# Reading a nanobody interface, mutation by mutation

The target is the prevent-host-death protein from Spirochaetaceae.

Target sequence: MRAEELVAEIYRQKLDIQNQGGKPSIVLMSPEAWDQINAWHISLGVMVQAPHMDYITENSIFGLSLEIEKSSALTVQ

Starting nanobody, numbered sequentially rather than by an antibody scheme: QLQLVESGGGLVQAGGSMRLSCAASRNIYLYEMGWHRQAPGKQRELVAKILFDNIEYADSVKGRFTISRDNTKNTVYLQMNSLKVEDTAVYYCAARPFYEPEYYWGQGTQVTVSS

Structure prediction before any mutation:
């Protein structure tokens, strides 16, 4: 699965929780998934214009706290 | 390659309402979606755009127009109320992945407001 597909899935899961009245707070993923997302995000640095709209950081994605666990499926909770 | 198809345009009297739709050929979760318009003899101008939780409107339509999206239908809408003759234009749907600079454009739909 490509990095942008992983990122889209995170946002989709966040919206699903919000649409059900929940308050999503963390995104859990494997080190391999994070490595893909992070490498992709770094490669966009020249093309992504605004630091003030940086939806992906070292510690968060879409305002969700990033938690990396071996063998974990990509999960927002 | 993202394809966008606008619909809902037509003729309407001043003070009336109209709703435009833009159907995308794939999911739009990571896309900035927007509406632009071009009146005869004028440059194309932004009307409204939406990315995640962020919405922006042109001053000339603020309070009268509402952009919304339904990610499950890959569709974005423009609800236009209190229409004025000055709103007469071809309305174009625009889309861009938030991580890319290039926009995809629909072919446009004509909105004509008669006095």
């Amino acid at each position: 699965m490509r990095a942008e597909e992983l990122v889209a899935e995170i946002y989709r899961q966040k919206l699903d929780i919000q649409n059900q009245g929940g308050k999503p707070s963390i995104v859990l993923m494997s080190p391999e998934a994070w490595d893909q997302i992070n490498a992709w995000h770094i490669s966009l640095g020249v093309m992504v214009q605004a630091p003030h709209m940086d939806y992906i950081t070292e510690n968060s994605i879409f305002g969700l706290s990033l938690e990396i666990e071996k063998s974990s499926a990509l999960t927002v909770q | 390659q993202l394809q966008l198809v606008e619909s809902g345009g037509g003729l309407v009297q001043a003070g009336g309402s109209m709703r435009l739709s833009c159907a995308a050929s794939r999911n739009i979760y990571l896309y900035e979606m927007g509406w632009h318009r071009q009146a005869p003899g004028k440059q194309r101008e932004l009307v409204a755009k939406i990315l995640f939780d962020n919405i922006e409107y042109a001053d000339s339509v603020k309070g009268r127009f509402t952009i919304s999206r339904d990610n499950t239908k890959n569709t974005v809408y423009l609800q236009m109320n209190s229409l004025k003759v000055e709103d007469t234009a071809v309305y174009y749907c625009a889309a861009r992945p938030f991580y890319e600079p290039e926009y995809y454009w629909g072919q446009g739909t004509q909105v004509t407001v008669s006095s």

All structures and binding outcomes here are computed predictions, and none comes from an assay.

## CDR2 and CDR1 against the target's loop and helix

Round 1 makes N54G in CDR2, where the binder's Asn54 forms a hydrogen bond with the target's Tyr55. The takeaway for N54G is that predicted binding deteriorates, so the starting design remains the parent sequence. Gly54 has no lasting contact with the target. Losing the side chain probably explains the decline, though glycine may also loosen the loop.

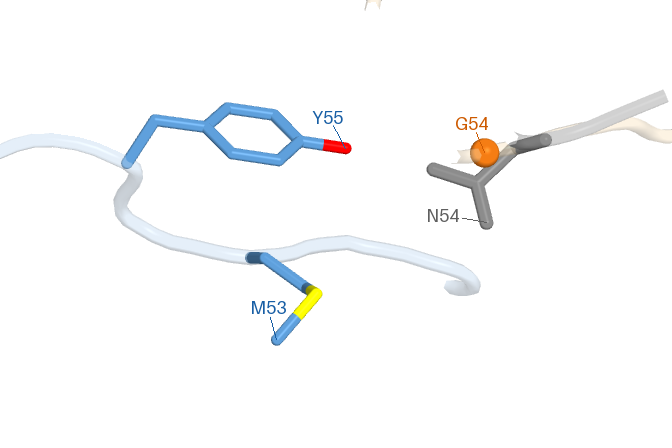
N54G near target Met53 and Tyr55, with the old side chain in gray, the new residue in orange and the target's residues in blue. In every panel, a dashed line is a polar contact in that particular model; some don't hold up in repeat predictions, and the text doesn't count them.

Round 2 makes L30Q in CDR1, whose Leu30 rests against Val7 and Ala8 on a target helix. With L30Q in place, predicted binding rises, and this variant becomes the parent sequence.

Gln30 touches only target Ala8, but the nanobody shifts its pose. Binder Lys49 now meets target Met53, and binder Asp53 gains a hydrogen bond to target Tyr11 and a salt bridge with target Lys14. In exchange, binder Asn54 loses its bond to target Tyr55, and binder Tyr99 leaves target Leu44. The benefit seems to come from this rearrangement, which shows why contacts away from a mutation deserve inspection too.

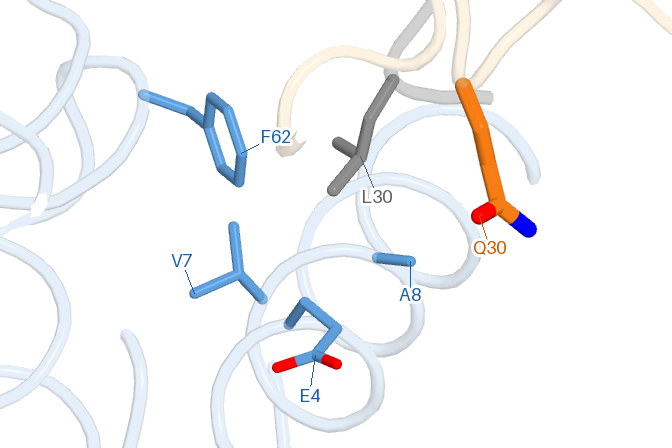
L30Q beside target Glu4, Val7, Ala8 and Phe62.

## CDR2 around the target's Met53 and Tyr55

Round 3 makes N54Q. In the shifted pose, binder Asn54 lies against target Met53 and hydrogen-bonds to its backbone. According to the structural model, N54Q greatly decreases binding, and it is dropped. Gln54 touches target Met53 and Tyr55, and binder Leu51 also reaches Met53, but the backbone bond is gone. Glutamine carries the same amide one carbon farther out, which probably spoils the bond's geometry.

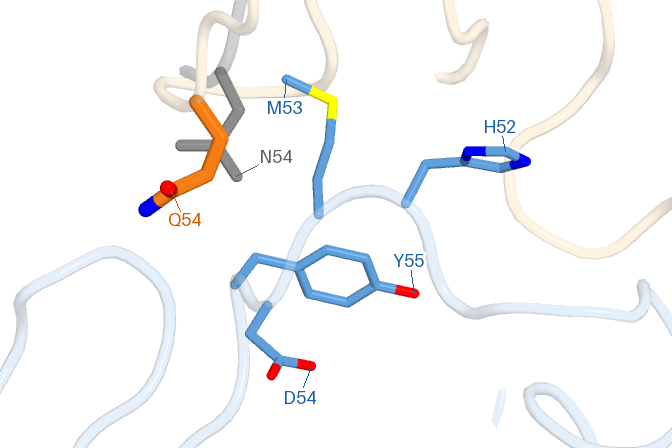
N54Q beside target His52, Met53, Asp54 and Tyr55.

Round 4 makes F52M. The binder's Phe52 sits among the target's aromatic Tyr11, Tyr55 and Phe62. Carrying F52M, the modelled complex appears far less stable than that of the parent sequence, which is kept. The variant cannot be placed reliably, so its contacts are unknown. A flexible methionine plausibly makes a poor substitute for a flat, rigid ring among other rings.

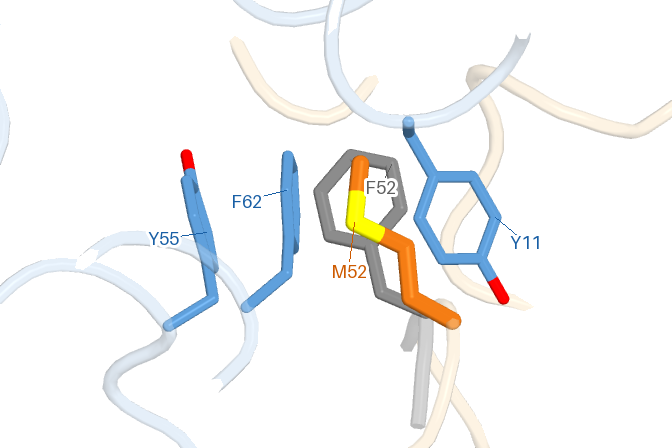
F52M laid onto the parent sequence's pose, with target Tyr11, Tyr55 and Phe62.

Round 5 makes N54G again, now with binder Asn54 touching target Met53 and bonded to its backbone. Built from the L30Q parent sequence, this variant is predicted to be much the weaker binder and is set aside. Gly54 only grazes Met53. Both lengthening and removing the side chain lose the hydrogen bond, suggesting that asparagine's reach suits this spot.

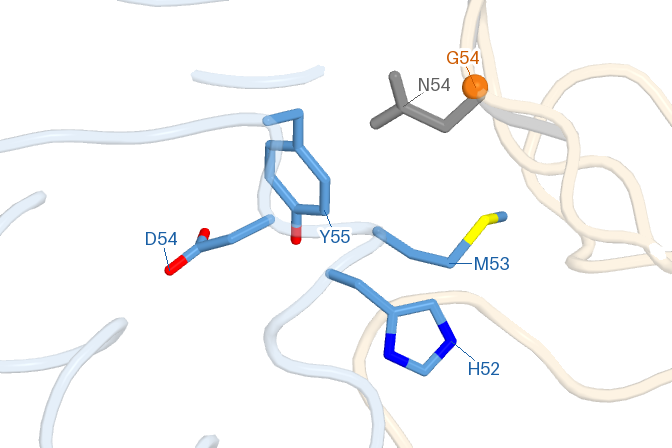
N54G beside target His52, Met53, Asp54 and Tyr55.

Round 6 makes E56N. The binder's Glu56 hydrogen-bonds to target His52 and leans on both that residue and the neighboring Met53. The computed verdict on E56N is that it is strongly destabilizing, and it is not kept. Asn56 merely brushes His52, although binder Leu51 gains contact with Met53. A side chain that is both short and polar probably offers too little nonpolar surface to this target loop.

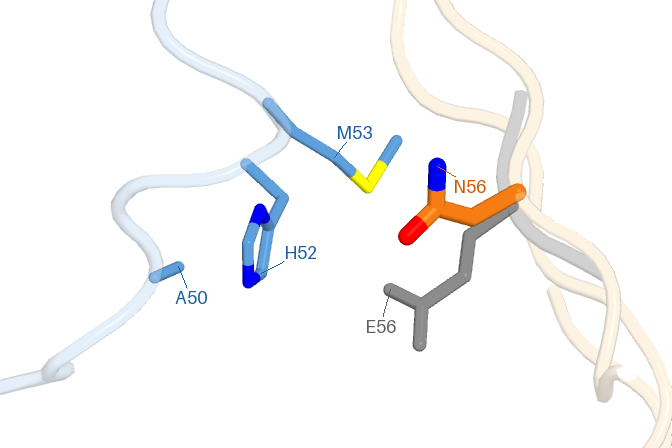
E56N beside target Ala50, His52 and Met53.

## CDR3 and CDR1 on the target's helices

Round 7 makes F98L in CDR3, where binder Phe98 contacts the target's Glu4, Val7, Ala8, Trp40 and Tyr55. The takeaway for F98L is that predicted binding deteriorates sharply, so Phe98 stays. No dependable pose emerges to explain the loss. Leucine is hydrophobic too, but it is smaller and branched, and may not span the surface that the ring covers.

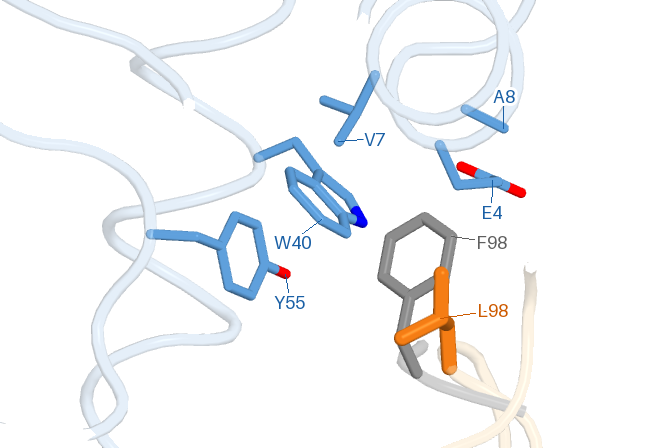
F98L laid onto the parent sequence's pose, with target Glu4, Val7, Ala8, Trp40 and Tyr55.

Round 8 makes Y29H in CDR1, where binder Tyr29 lies against target Tyr11. With Y29H in place, predicted binding falls steeply, and the parent sequence stands. His29 holds no consistent contact with the target, and its neighbor Gln30 loses touch with target Ala8. The smaller, more polar ring seems unable to keep this stretch of CDR1 against the helix.

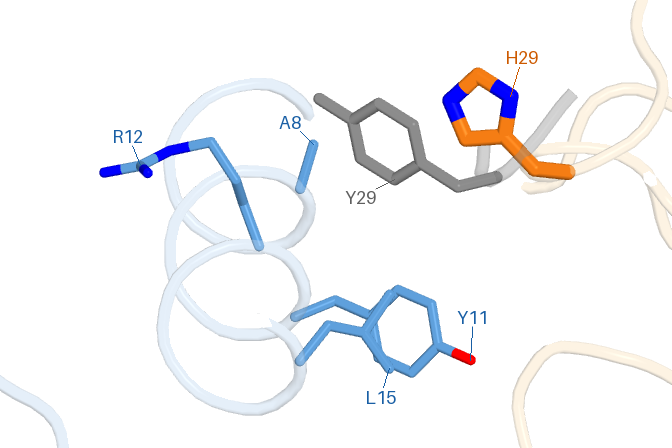
Y29H beside target Ala8, Tyr11, Arg12 and Leu15.

## CDR2 from the aromatic cluster along the target loop

Round 9 makes L51F, changing a binder leucine that touches target Tyr55. According to the structural model, L51F greatly decreases binding, so Leu51 is retained. The variant's position on the target is too uncertain to yield contacts. One possibility is that the space beside Tyr55 accommodates leucine but not a bulkier, rigid ring.

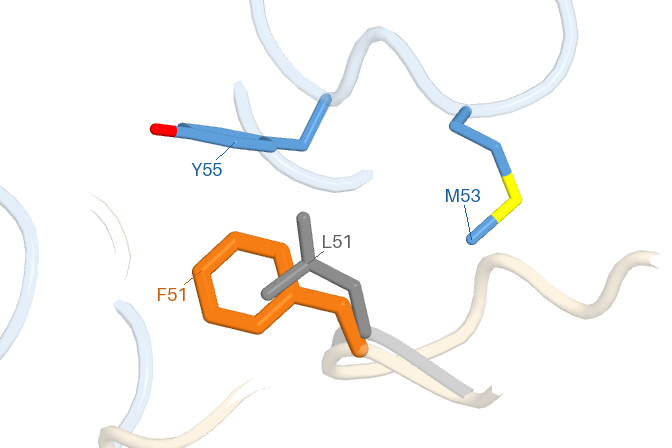
L51F laid onto the parent sequence's pose, with target Met53 and Tyr55.

Round 10 makes F52P, returning to the binder ring that nestles among target Tyr11, Tyr55 and Phe62. Carrying F52P, the modelled complex appears far less stable, and the parent sequence is unchanged. There is no trustworthy pose to inspect. Proline restricts the backbone and may distort CDR2, but since methionine also fares badly, loss of the aromatic ring is the simpler inference.

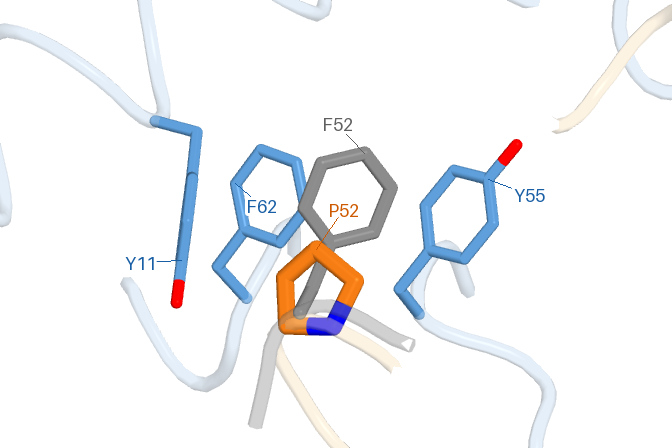
F52P laid onto the parent sequence's pose, with target Tyr11, Tyr55 and Phe62.

Round 11 makes E56L, replacing the binder glutamate that touches target His52 and Met53 and hydrogen-bonds to the former. Built from the L30Q parent sequence, this variant is predicted to be the stronger binder. The parent sequence now carries both L30Q and E56L.

Leu56 settles against target Pro51 and Met53. The binder's framework Leu46 and CDR2 Lys49 also reach Pro51, with Lys49 hydrogen-bonding to its backbone, while binder Gln30 loses contact with target Ala8. Leucine and asparagine are similar in size, and both give up the charge and the His52 bond, yet their outcomes are opposite. The likely difference is that leucine's nonpolar surface suits the proline and methionine facing it.

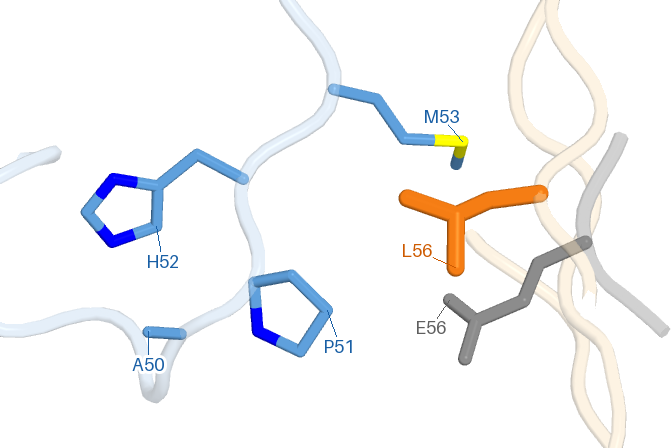
E56L beside target Ala50, Pro51, His52 and Met53.

## CDR3 near the target's Trp40 and Val48

Round 12 makes F98H. In the new parent sequence, binder Phe98 touches target Glu4, Val7, Ala8 and Trp40. The computed verdict on F98H is that it is strongly destabilizing, and it is discarded. The variant has no reliable placement from which to read contacts. Histidine keeps a flat ring, but a smaller and more polar one, which may match this largely nonpolar patch poorly.

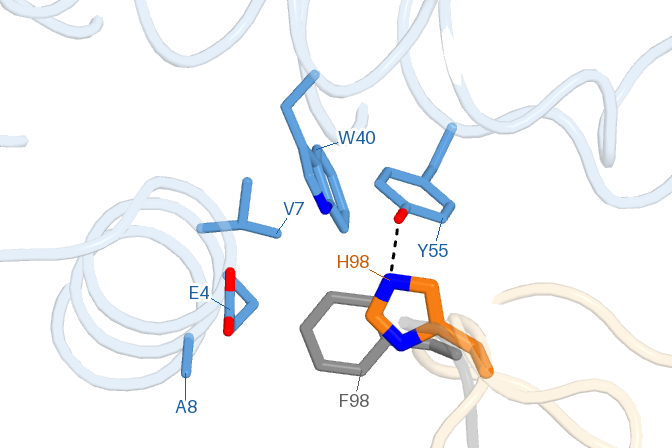
F98H beside target Glu4, Val7, Ala8, Trp40 and Tyr55.

Round 13 makes R96K, where binder Arg96 rests on target Val48. The takeaway for R96K is that predicted binding deteriorates severely, so Arg96 stays. The resulting pose is too doubtful to show why. Lysine preserves the positive charge, so arginine's longer reach or its flat guanidinium group may be what matters, either against the target or in shaping CDR3.

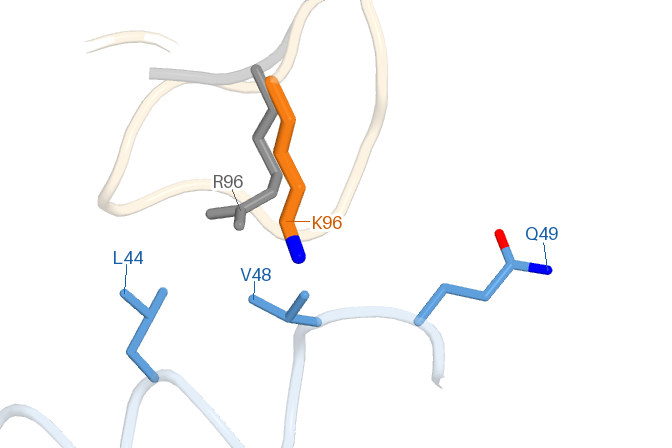
R96K laid onto the parent sequence's pose, with target Leu44, Val48 and Gln49.

## CDR1 and CDR2 beside the target's Met53

Round 14 makes E32M in CDR1, where binder Glu32 has only a glancing contact with target Met53. With E32M in place, predicted binding falls sharply, and the mutation is left behind. No convincing pose is found, and such a faint original contact does not explain so large a loss. Glu32 might instead support the nanobody's own loop structure.

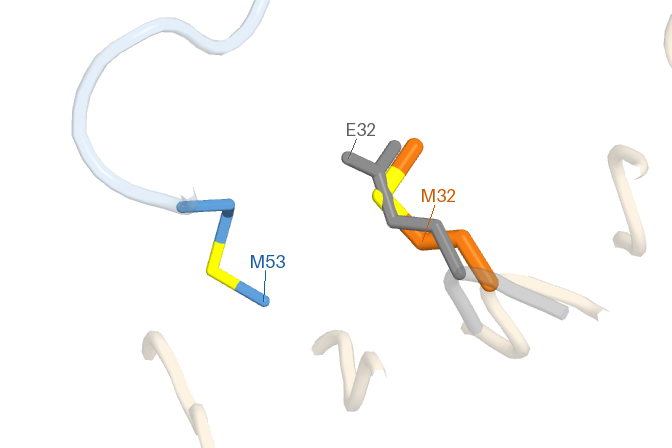
E32M beside target Met53.

Round 15 makes L51Y. Binder Leu51 now lies against both Met53 and Tyr55 of the target. According to the structural model, L51Y greatly decreases binding, and the parent sequence is kept. The variant's contacts cannot be assigned with confidence. Tyrosine and phenylalanine fare alike here, which points to ring bulk more than to the hydroxyl as the likely problem.

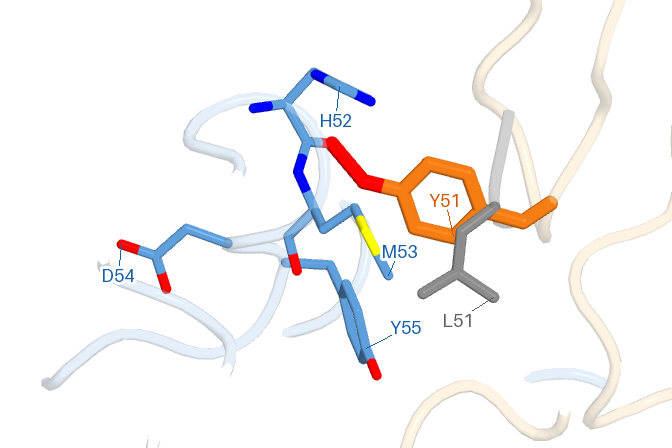
L51Y beside target His52, Met53, Asp54 and Tyr55.

## CDR3 at the helical patch

Round 16 makes F98W, at the binder position that contacts target Glu4, Val7, Ala8 and Trp40. Carrying F98W, the modelled complex appears far less stable than that of the parent sequence, so the mutation is not adopted. Its pose is also unresolved. Tryptophan may simply be too large, and together with leucine and histidine it suggests a site closely matched to phenylalanine's size, shape and nonpolar character.

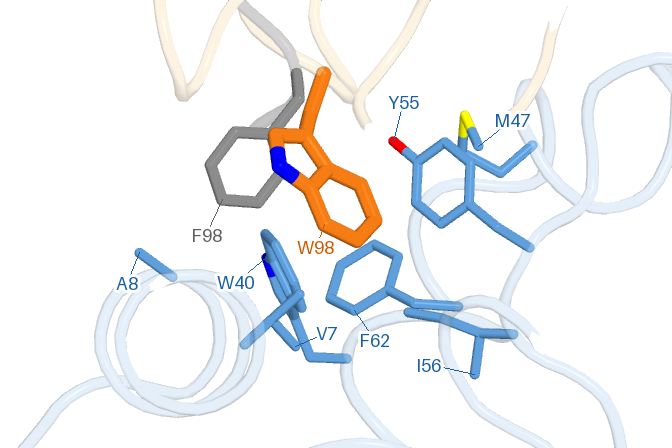
F98W beside target Val7, Ala8, Trp40, Met47, Tyr55, Ile56 and Phe62.

## The whole interface

The best design overall is the one from round 11, carrying L30Q and E56L. It is predicted to bind far better than the starting nanobody, although confidence in its modelled interface is only moderate.

Final sequence: QLQLVESGGGLVQAGGSMRLSCAASRNIYQYEMGWHRQAPGKQRELVAKILFDNILYADSVKGRFTISRDNTKNTVYLQMNSLKVEDTAVYYCAARPFYEPEYYWGQGTQVTVSS

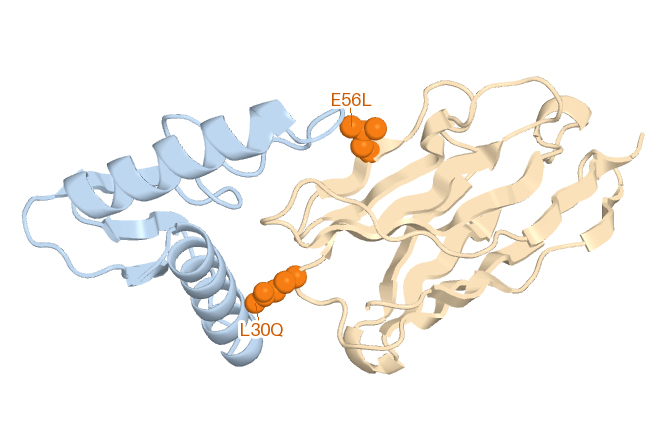
The whole final complex, with the target in pale blue, the binder in pale orange and the side chains changed by L30Q and E56L as orange spheres.

The predictions favor a binder with aromatic side chains at the heart of its interface. Binder Phe52 belongs among target Tyr11, Tyr55 and Phe62, binder Phe98 against target Glu4, Val7, Ala8 and Trp40, and binder Tyr29 along target Tyr11 and Leu15. Facing the target loop that holds Pro51, Met53 and Tyr55, they favor medium-sized nonpolar side chains, with leucine at binder positions 51 and 56.

Polar contacts accompany this packing, though no round tests them directly: binder Asp53 pairs with target Tyr11 and Lys14, and binder Lys49 bonds to the backbone of target Pro51. Elsewhere on the binder, the predictions prefer asparagine at 54, arginine at 96 and glutamate at 32. They also prefer glutamine to leucine at 30, apparently for its effect on the pose, since it keeps no steady target contact in the final design.

They argue against reshaping the binder's aromatic anchors, putting a ring at 51, lengthening or removing the side chain at 54, or placing a short polar residue at 56. Even a conservative swap such as R96K, or a change to a lightly contacting residue such as binder Glu32, can carry a large predicted cost against this target.